# Single edits to a nanobody directed at a bacterial AAA family ATPase

The starting design was a 125-residue nanobody (VHH), and its target was a bacterial AAA family ATPase, possibly a single domain of it. Residues are numbered sequentially along each chain, not by an antibody scheme.

Target: MVVFFGMIASGKSTLGEAWAEQHRAPYYNTDRVRKELAGLRPTDRRAEAAEQGIYAAGFTEKTYCTLLERAAADFSRGEEMVVLDGSYGRREDREAVRRMAALAGARCVFVLCTCREQEVRRRLALRARDPRSVFDGRWEIYLRQREGFELPDAAESADSLCLDTEQEVGVLLVGLGTEVGL

Starting design: QVQLVESGGGSVQAGGSLRLSCAASGQTSSLKTMGWFRQAPGKEREGVAALFTSGGIKYYADSVKGRFTVSLDNAKNTVYLQMNSLKPEDTALYYCAADDNPFGLSLSPEEYDYWGQGTQVTVSA

Co-folded model of the target and the binder:
């Protein structure tokens, strides 16, 4: 089990998708799963109040549980690796992954994706090339995530590492392969 | 306001060991990262080792991996750098640094707001 986590625009999805493709592993993203559970298409846009509804704590918990159920099913079918991608800013959500992986006989690795704050602003600006107000809302999401993000603690040191996503993806993939013994 | 005070620098022969300390005082509860940087004469300041104050992740420069260990004593708000198997190229002014934003690059000096005044480490052949 490899979990790419961090804040919005941290590069976790770019790196996580590239890693999963390289290893031909199933890949699950929390934002995509939230939309599936709410009956939304990936391209559907809703008012911020509706989006706040699908990002509420109870819906977020259901989303993470769904990712774990899918990962458990994949391991039962003989998959050797499953890749998860989400903010995973709460320690409890990371512990739920560890419990599921232990039951499946799988090892966990948590990859915290980081970059400079200036780079986050640049990436969010690129995403908001459409002149809609989404860009300003996205920066506020970043600030809220930063405030509430529970960093890995000492009990998590054995399975947690950090990668600077300002580095070239190919270099990061080689380095991560070395860290996890692949 | 955060104040950082380094200690433990000195002179040592190659192959020797030193332990640096950095005591943090003031509004230390907001600090999320702490680390060590060094600057040799005529060179740019470079990251040596850093950690999250939560204790979950530590970073090391490739040049010091396996030789240096960074650690934190939360009760004393003190970060340590244990330097073993010292080499002449480790000679530098060593700085303690800290920041309240965990999501900058931990070995990137521009991401740290708080700095100590430095302690000299000299390694003779």
């Amino acid at each position: 089990m490899v979990v790419f986590f961090g804040m919005i625009a941290s590069g976790k999805s770019t790196l996580g998708e590239a890693w999963a493709e390289q290893h031909r592993a199933p890949y699950y993203n929390t934002d995509r799963v939230r939309k599936e559970l709410a009956g939304l298409r990936p391209t559907d846009r809703r008012a911020e109040a509706a989006e706040q509804g699908i990002y509420a704590a109870g819906f977020t918990e259901k989303t993470y549980c769904t990712l774990l159920e899918r990962a458990a099913a994949d391991f039962s079918r003989g998959e050797e690796m499953v890749v998860l991608d989400g903010s995973y800013g709460r320690r409890e959500d990371r512990e739920a992954v560890r419990r599921m992986a232990a039951l499946a006989g799988a090892r966990c690795v948590f990859v915290l994706c980081t970059c400079r704050e200036q780079e986050v602003r640049r990436r969010l600006a690129l995403r908001a090339r459409d002149p809609r107000s989404v860009f300003d809302g996205r920066w506020e999401i970043y600030l809220r995530q930063r405030e509430g993000f529970e960093l890995p603690d000492a009990a998590e040191s054995a399975d947690s590492l950090c990668l600077d996503t300002e580095q070239e993806v190919g270099v990061l993939l080689v380095g991560l392969g070395t860290e996890v013994g692949l | 306001q955060v104040q950082l005070v380094e200690s433990g620098g000195g002179s040592v022969q190659a192959g020797g060991s030193l332990r640096l300390s950095c005591a943090a005082s003031g509004q230390t509860s907001s600090l999320k990262t702490m680390g060590w940087f060094r600057q040799a004469p005529g060179k740019e300041r470079e990251g040596v080792a850093a950690l999250f104050t939560s204790g979950g992740i530590k970073y090391y420069a490739d040049s010091v991996k396996g030789r240096f260990t960074v650690s934190l004593d939360n009760a004393k708000n003190t970060v340590y750098l244990q330097m073993n198997s010292l080499k002449p190229e480790d000679t530098a002014l060593y700085y303690c640094a800290a920041d309240d934003n965990p999501f900058g690059l931990s070995l990137s000096p521009e991401e740290y707001d708080y700095w100590g005044q430095g302690t000299q480490v000299t390694v003779s052949a």

The binder sat on the target mainly through two loops. In CDR2, Phe52, Ser54, Gly56 and Ile57 lay along the target's Leu151–Ala154 segment and the nearby strand residues Leu112 and Ser160–Cys162. In CDR3, Pro102 rested on target Leu151, Phe103 on Met7, Leu112, Arg146 and Phe149, and Glu111 on Arg116. From CDR1, Lys32 also reached target Leu151.

All structures and outcomes described here were computed, and none was measured in a laboratory. Each mutant was made from, and compared with, the best design up to that point, called the current lead.

## 1. Ile57→Lys

Ile57→Lys, in CDR2, made the predicted affinity much lower. The isoleucine had nestled among target Leu112, Pro152, Ser160, Leu161 and Cys162, whereas the mutant could not be placed reliably. This largely nonpolar patch probably offered nothing to offset the cost of burying a charge.

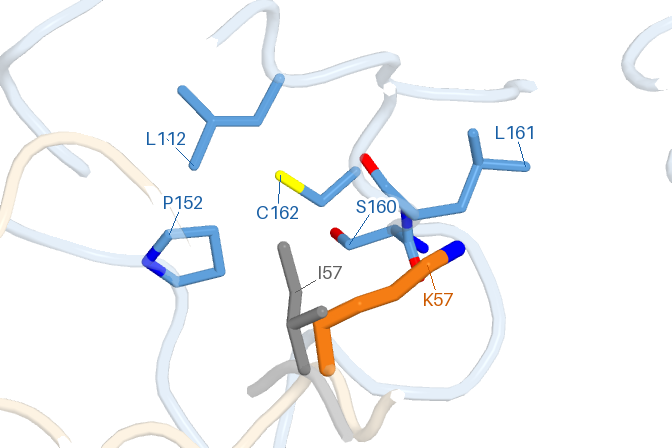
Ile57→Lys overlaid on the earlier pose beside target Leu112, Pro152 and Ser160–Cys162, with the old side chain gray, the new one orange and target residues blue. The close-ups each come from a single predicted structure, whose polar contacts are dashed; the text counts only contacts that most of the models share.

## 2. Tyr59→Phe

With Tyr59→Phe, also in CDR2, the binder was predicted to bind more tightly. The tyrosine had only grazed target Cys162, but the phenylalanine packed against it. Removing the hydroxyl may have let the ring settle closer to this nonpolar side chain. The mutant became the current lead.

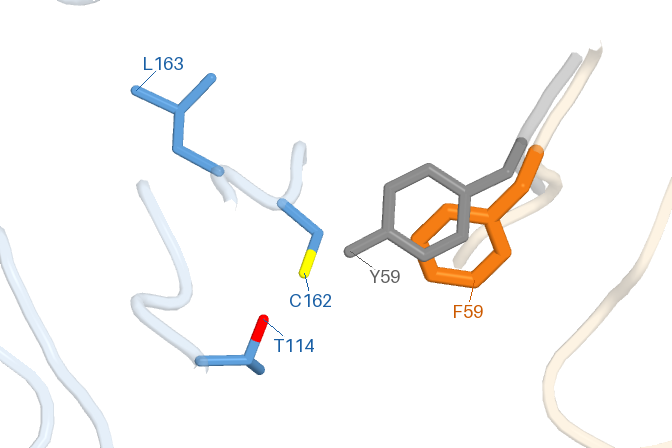
Tyr59→Phe with target Thr114, Cys162 and Leu163.

## 3. Gly104→Ser

Predicted affinity was lower after Gly104→Ser in CDR3. The glycine had brushed target Thr114, Cys115 and Arg116, while the serine made no lasting contact. Binder Pro102 reached target Arg146, but Phe103 lost target Leu151 and Leu105 lost Arg116 and Asp164. Even a small side chain apparently shifted the loop, so glycine was retained.

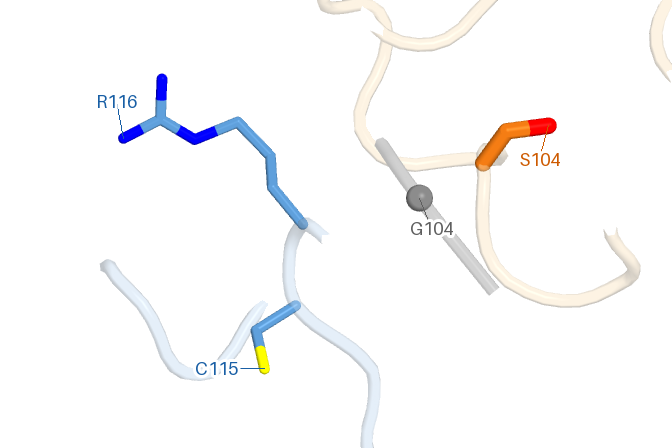
Gly104→Ser with target Cys115 and Arg116.

## 4. Gly56→Lys

The CDR2 mutant Gly56→Lys was predicted to bind far more weakly. The glycine had formed a main-chain hydrogen bond with the backbone of target Pro152, and with lysine no dependable binding geometry emerged. So close an approach between backbones may have left no room for a side chain.

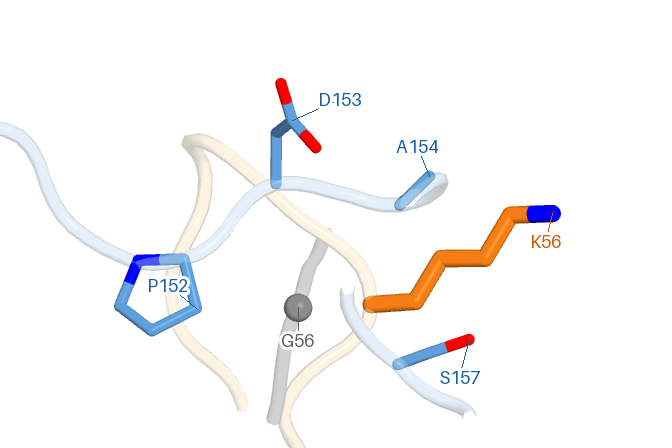
Gly56→Lys overlaid on the earlier pose, with target Pro152, Asp153, Ala154 and Ser157.

## 5. Phe52→Leu

Phe52→Leu, in CDR2, gave a higher predicted affinity. The ring had rested on target Leu112 and Leu151, whereas the leucine only skimmed Leu112 and Pro152. The gains appeared elsewhere: the backbones of binder Phe103 and Leu105 hydrogen-bonded to target Cys115 and Thr114, respectively, and framework Lys65 formed a salt bridge with target Glu179. Leu105 gave up its packing on target Arg116 and Asp164.

The smaller residue may have allowed the whole binder to seat differently. This mutant, which also carried Phe59, became the current lead.

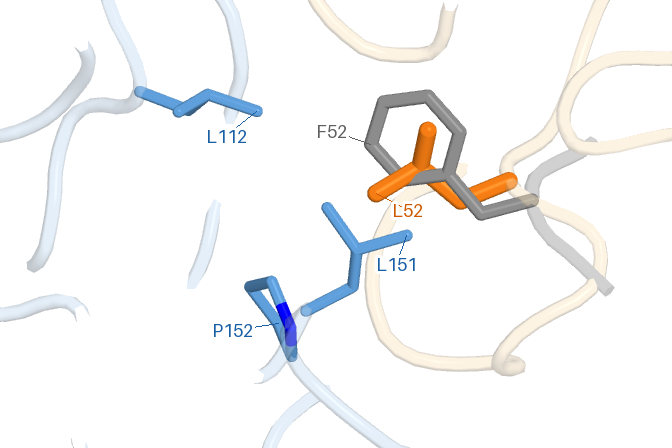
Phe52→Leu with target Leu112, Leu151 and Pro152.

## 6. Ser54→Lys

A much lower predicted affinity followed Ser54→Lys in CDR2. The serine had packed on target Leu151 and hydrogen-bonded to the backbone of Pro152, while its own backbone paired with that of target Ala154. The mutant's position on the target was uncertain. A long, charged side chain presumably could not replace the short hydroxyl in this close fit.

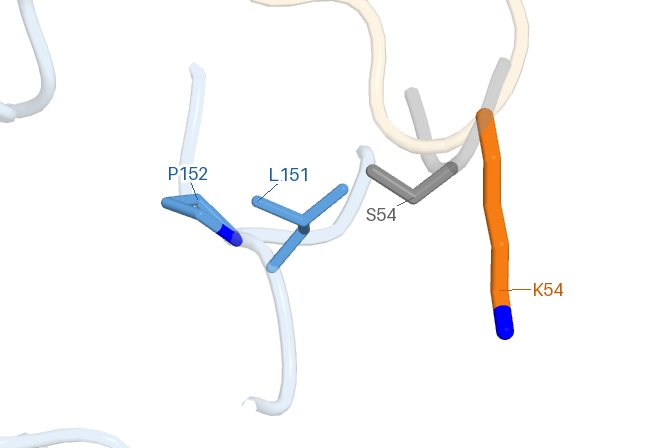
Ser54→Lys with target Leu151 and Pro152.

## 7. Gly56→Leu

Gly56→Leu was predicted to bind much more weakly than the current lead. The glycine's backbone bond to target Pro152 gave way to a complex that could not be modelled with confidence. Since leucine is uncharged, the lysine's charge was unlikely to have been the whole difficulty at this position.

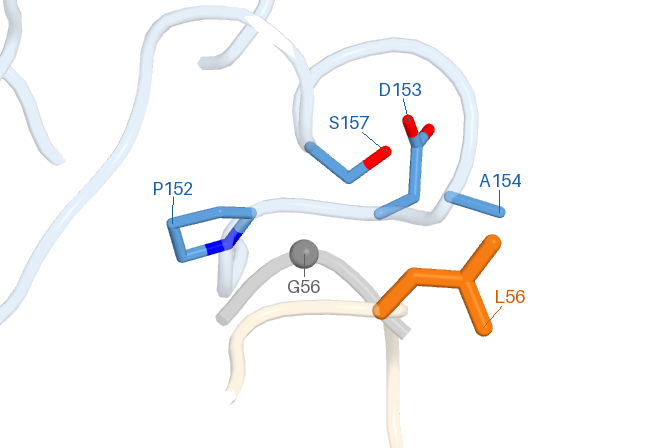
Gly56→Leu overlaid on the earlier pose, with target Pro152, Asp153, Ala154 and Ser157.

## 8. Phe103→Met

In CDR3, Phe103→Met left the predicted affinity far lower. The phenylalanine had packed against target Met7, Arg146, Phe149 and Leu151 and made a backbone bond with Cys115. Methionine kept only Met7. New contacts from binder Leu52, Asn101 and Glu110, to target Leu151, Glu117 and Arg116 respectively, did not compensate. A flexible chain, although hydrophobic, seemed a poor substitute for the broad, flat ring.

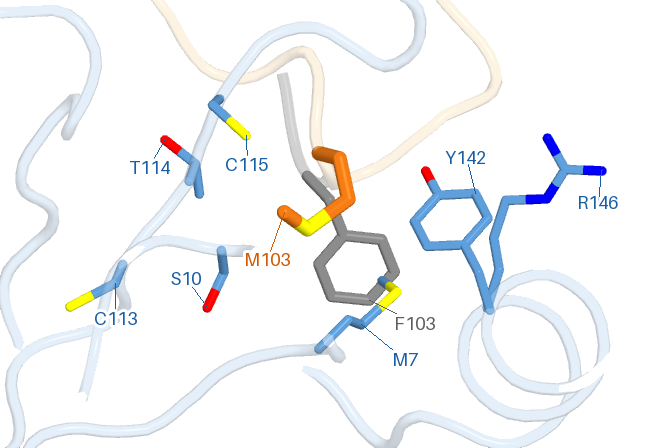
Phe103→Met with target residues including Met7, Cys115, Tyr142 and Arg146.

## 9. Gly56→Asp

For Gly56→Asp, predicted affinity was much lower. Where glycine had bonded to the backbone of target Pro152, aspartate yielded no trustworthy pose. Basic, nonpolar and acidic replacements had thus fared alike, suggesting a need for glycine's small size or for the backbone angles it can adopt.

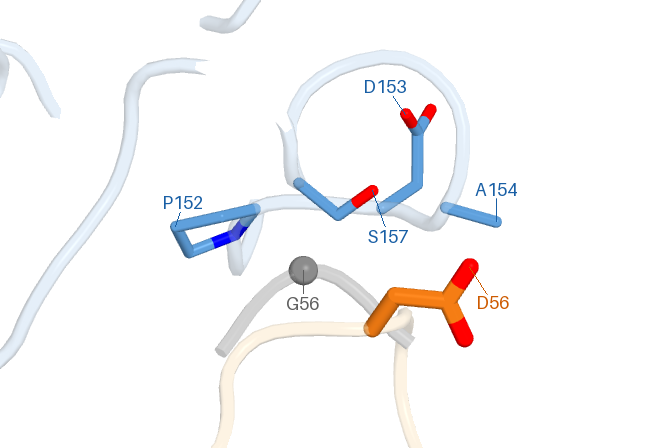
Gly56→Asp overlaid on the earlier pose, with target Pro152, Asp153, Ala154 and Ser157.

## 10. Ser54→Gly

The Ser54→Gly mutant was predicted to bind far more weakly. Glycine preserved the backbone bond with target Ala154 but lost the packing on Leu151 and the hydrogen bond to Pro152. Taken with the lysine result, this implied that smallness was not enough and that the serine side chain itself contributed.

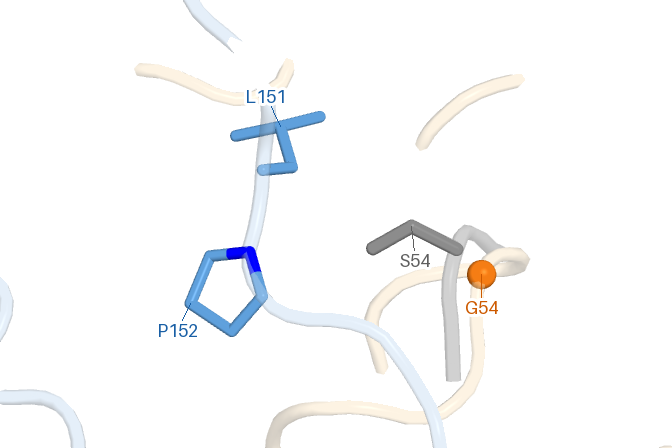
Ser54→Gly with target Leu151 and Pro152.

## 11. Leu105→Val

Leu105→Val, in CDR3, left the predicted affinity about the same. The leucine had packed on target Cys162 and bonded through its backbone to Thr114, whereas valine lay against Cys115, Arg116 and Asp164. Binder Gly104 took over the bond to target Thr114, and Asn101 gained one to Arg146. The exchanges seemed to balance, and the current lead kept leucine.

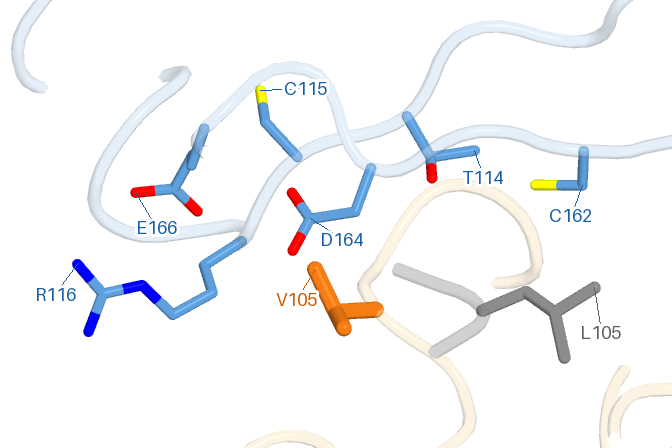
Leu105→Val with target Thr114–Arg116, Cys162, Asp164 and Glu166.

## 12. Leu105→Ile

With Leu105→Ile, the binder was predicted to bind more weakly. The backbone bond to target Thr114 and the packing on Cys162 both faded to marginal contacts. Isoleucine branches next to the backbone, which may have spoiled leucine's fit, and unlike the similarly branched valine it found no new partners.

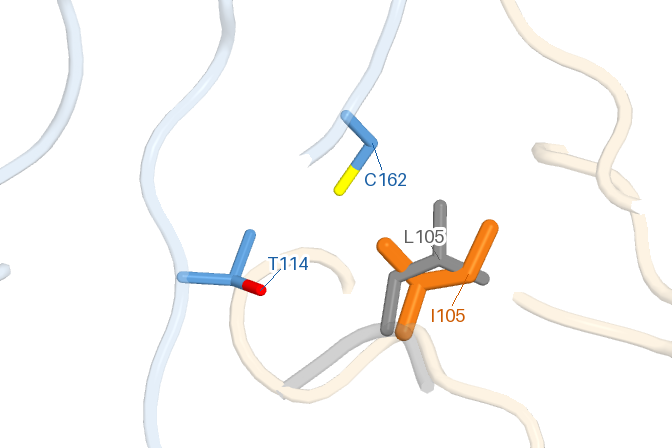
Leu105→Ile with target Thr114 and Cys162.

## 13. Phe103→Tyr

Predicted affinity was far lower for Phe103→Tyr. The ring kept target Met7 but moved from Arg146, Phe149 and Leu151 to Leu112 and Thr114. Both CDR3 backbone bonds, to target Cys115 and Thr114, disappeared, although binder Leu52 gained Leu151. Aromatic character alone was insufficient, probably because the added hydroxyl could not be accommodated in the original position.

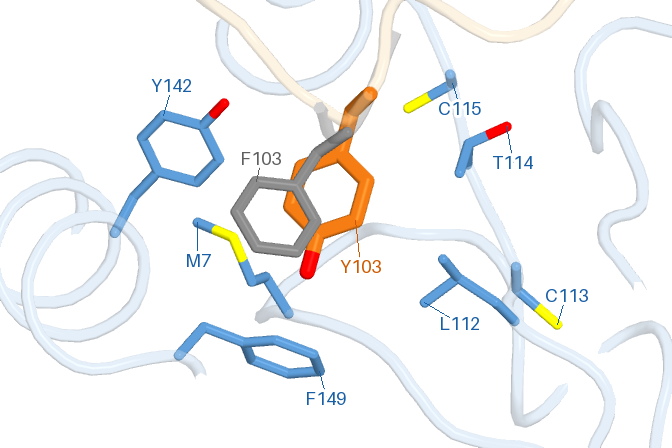
Phe103→Tyr with target residues including Met7, Leu112, Thr114 and Phe149.

## 14. Phe103→Asn

Phe103→Asn was predicted to bind much more weakly. Asparagine packed on and hydrogen-bonded to target Tyr142 but retained none of the phenylalanine's contacts. Binder Pro102 and Leu52 moved onto target Met7 and Leu151, respectively. A small polar group evidently could not make up for the nonpolar surface that the ring had covered.

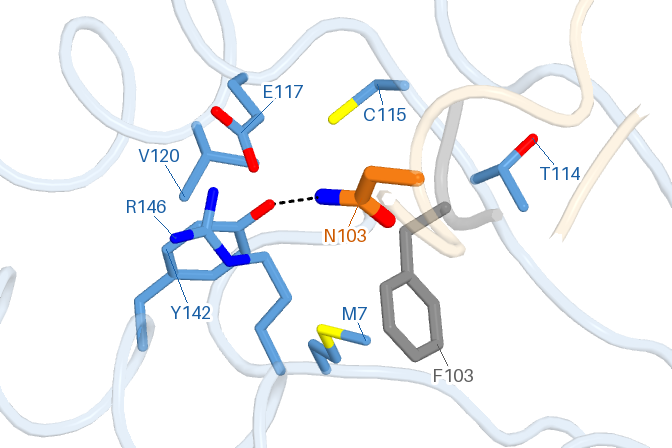
Phe103→Asn with target residues including Met7, Cys115, Tyr142 and Arg146.

## 15. Glu111→Thr

The CDR3 edit Glu111→Thr resulted in a higher predicted affinity. The glutamate had packed on target Arg116 but also lay near the negatively charged target Glu166. Threonine kept the arginine contact and removed the like-charge pairing, so relief of repulsion was the likely benefit. This mutant, retaining Leu52 and Phe59, became the current lead.

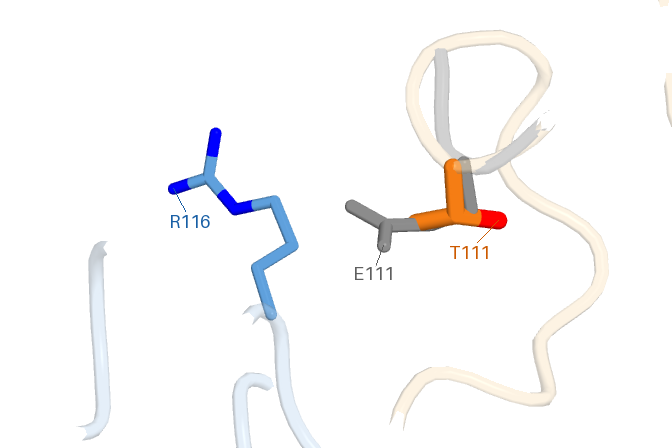
Glu111→Thr with target Arg116.

## 16. Leu105→Val with Thr111 present

Made in the new current lead, Leu105→Val gave a lower predicted affinity. Valine traded leucine's contacts with target Thr114 and Cys162 for Cys115 and Asp164. Binder Ser106 lost target Asp164 and Thr111 lost Arg116, and this time no replacement hydrogen bonds appeared. The effect of this edit, neutral alongside Glu111, seemed to depend on the rest of the loop.

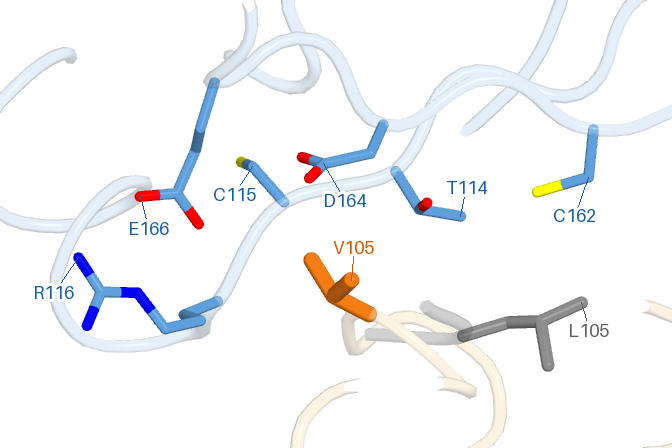
Leu105→Val with target Thr114–Arg116, Cys162, Asp164 and Glu166.

## 17. Glu110→Asp

Predicted affinity was essentially unchanged by Glu110→Asp in CDR3. Both residues made only glancing contact with target Arg116, so shortening the side chain while keeping its charge probably altered little. The edit was not carried forward.

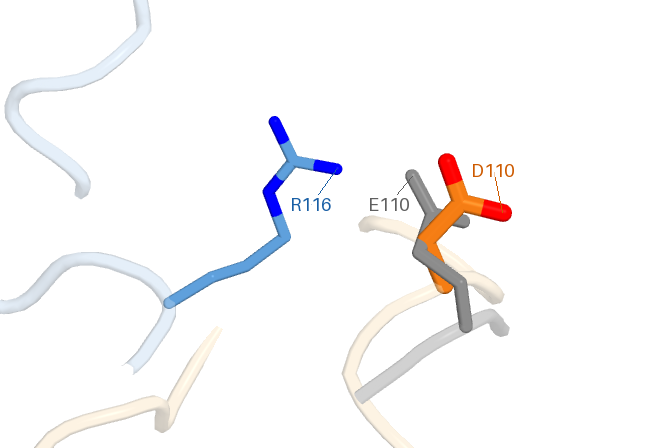
Glu110→Asp with target Arg116.

## 18. Leu105→Gln

The Leu105→Gln mutant was predicted to bind far more weakly. Glutamine packed on target Arg116 and Asp164 and hydrogen-bonded to the latter, abandoning Thr114 and Cys162. Binder Lys65 lost its salt bridge with target Glu179, Phe103 its backbone bond with Cys115, and Ser106 its contact with Asp164. The new polar interaction appeared to come at the cost of the wider fit.

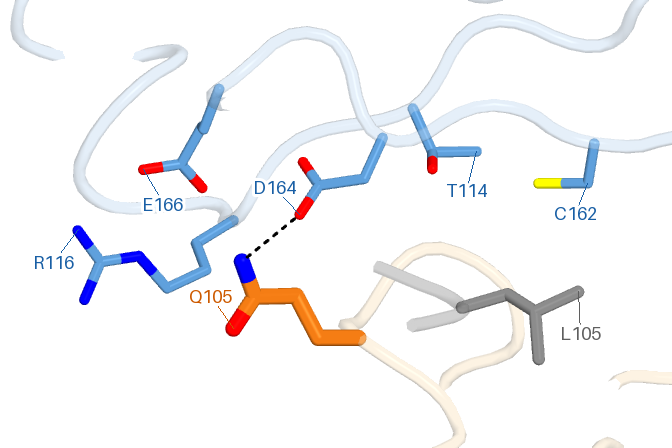
Leu105→Gln with target Thr114, Arg116, Cys162, Asp164 and Glu166.

## The final design

The best design was mutant 15, which carried Phe52→Leu, Tyr59→Phe and Glu111→Thr. Its interface was modelled with confidence, and its predicted affinity was much higher than that of the starting design.

Final design: QVQLVESGGGSVQAGGSLRLSCAASGQTSSLKTMGWFRQAPGKEREGVAALLTSGGIKFYADSVKGRFTVSLDNAKNTVYLQMNSLKPEDTALYYCAADDNPFGLSLSPETYDYWGQGTQVTVSA

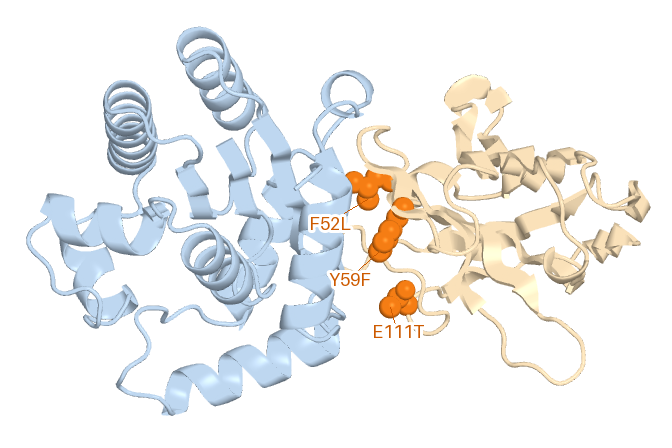
The whole final complex, with the target pale blue, the binder pale orange and the side chains that differ from the start as orange spheres.

## What the predictions favored at this site

In CDR2, the predictions favored a close fit to the target's Leu151–Ala154 segment, with serine at binder position 54 to hydrogen-bond to the backbone and glycine at 56. Nonpolar side chains suited the adjoining strands: Ile57 amid target Leu112 and Ser160–Cys162, and Phe59 on Cys162. At binder position 52, leucine was preferred to the bulkier phenylalanine, and it came with a salt bridge from framework Lys65 to target Glu179.

In CDR3, the favored anchor was Phe103, set against target Met7, Arg146, Phe149 and Leu151. Glycine at binder position 104 and leucine at 105 accompanied the loop's backbone bonds to target Thr114 and Cys115. Neutral threonine suited position 111, while either acidic residue served at 110.

The predictions argued against a side chain at binder position 56, lengthening or removing the one at 54, a positive charge at 57, and methionine or polar groups at 103. They also disfavored glutamine or isoleucine at 105, valine there once Thr111 was present, and an acidic side chain at 111 close to target Glu166.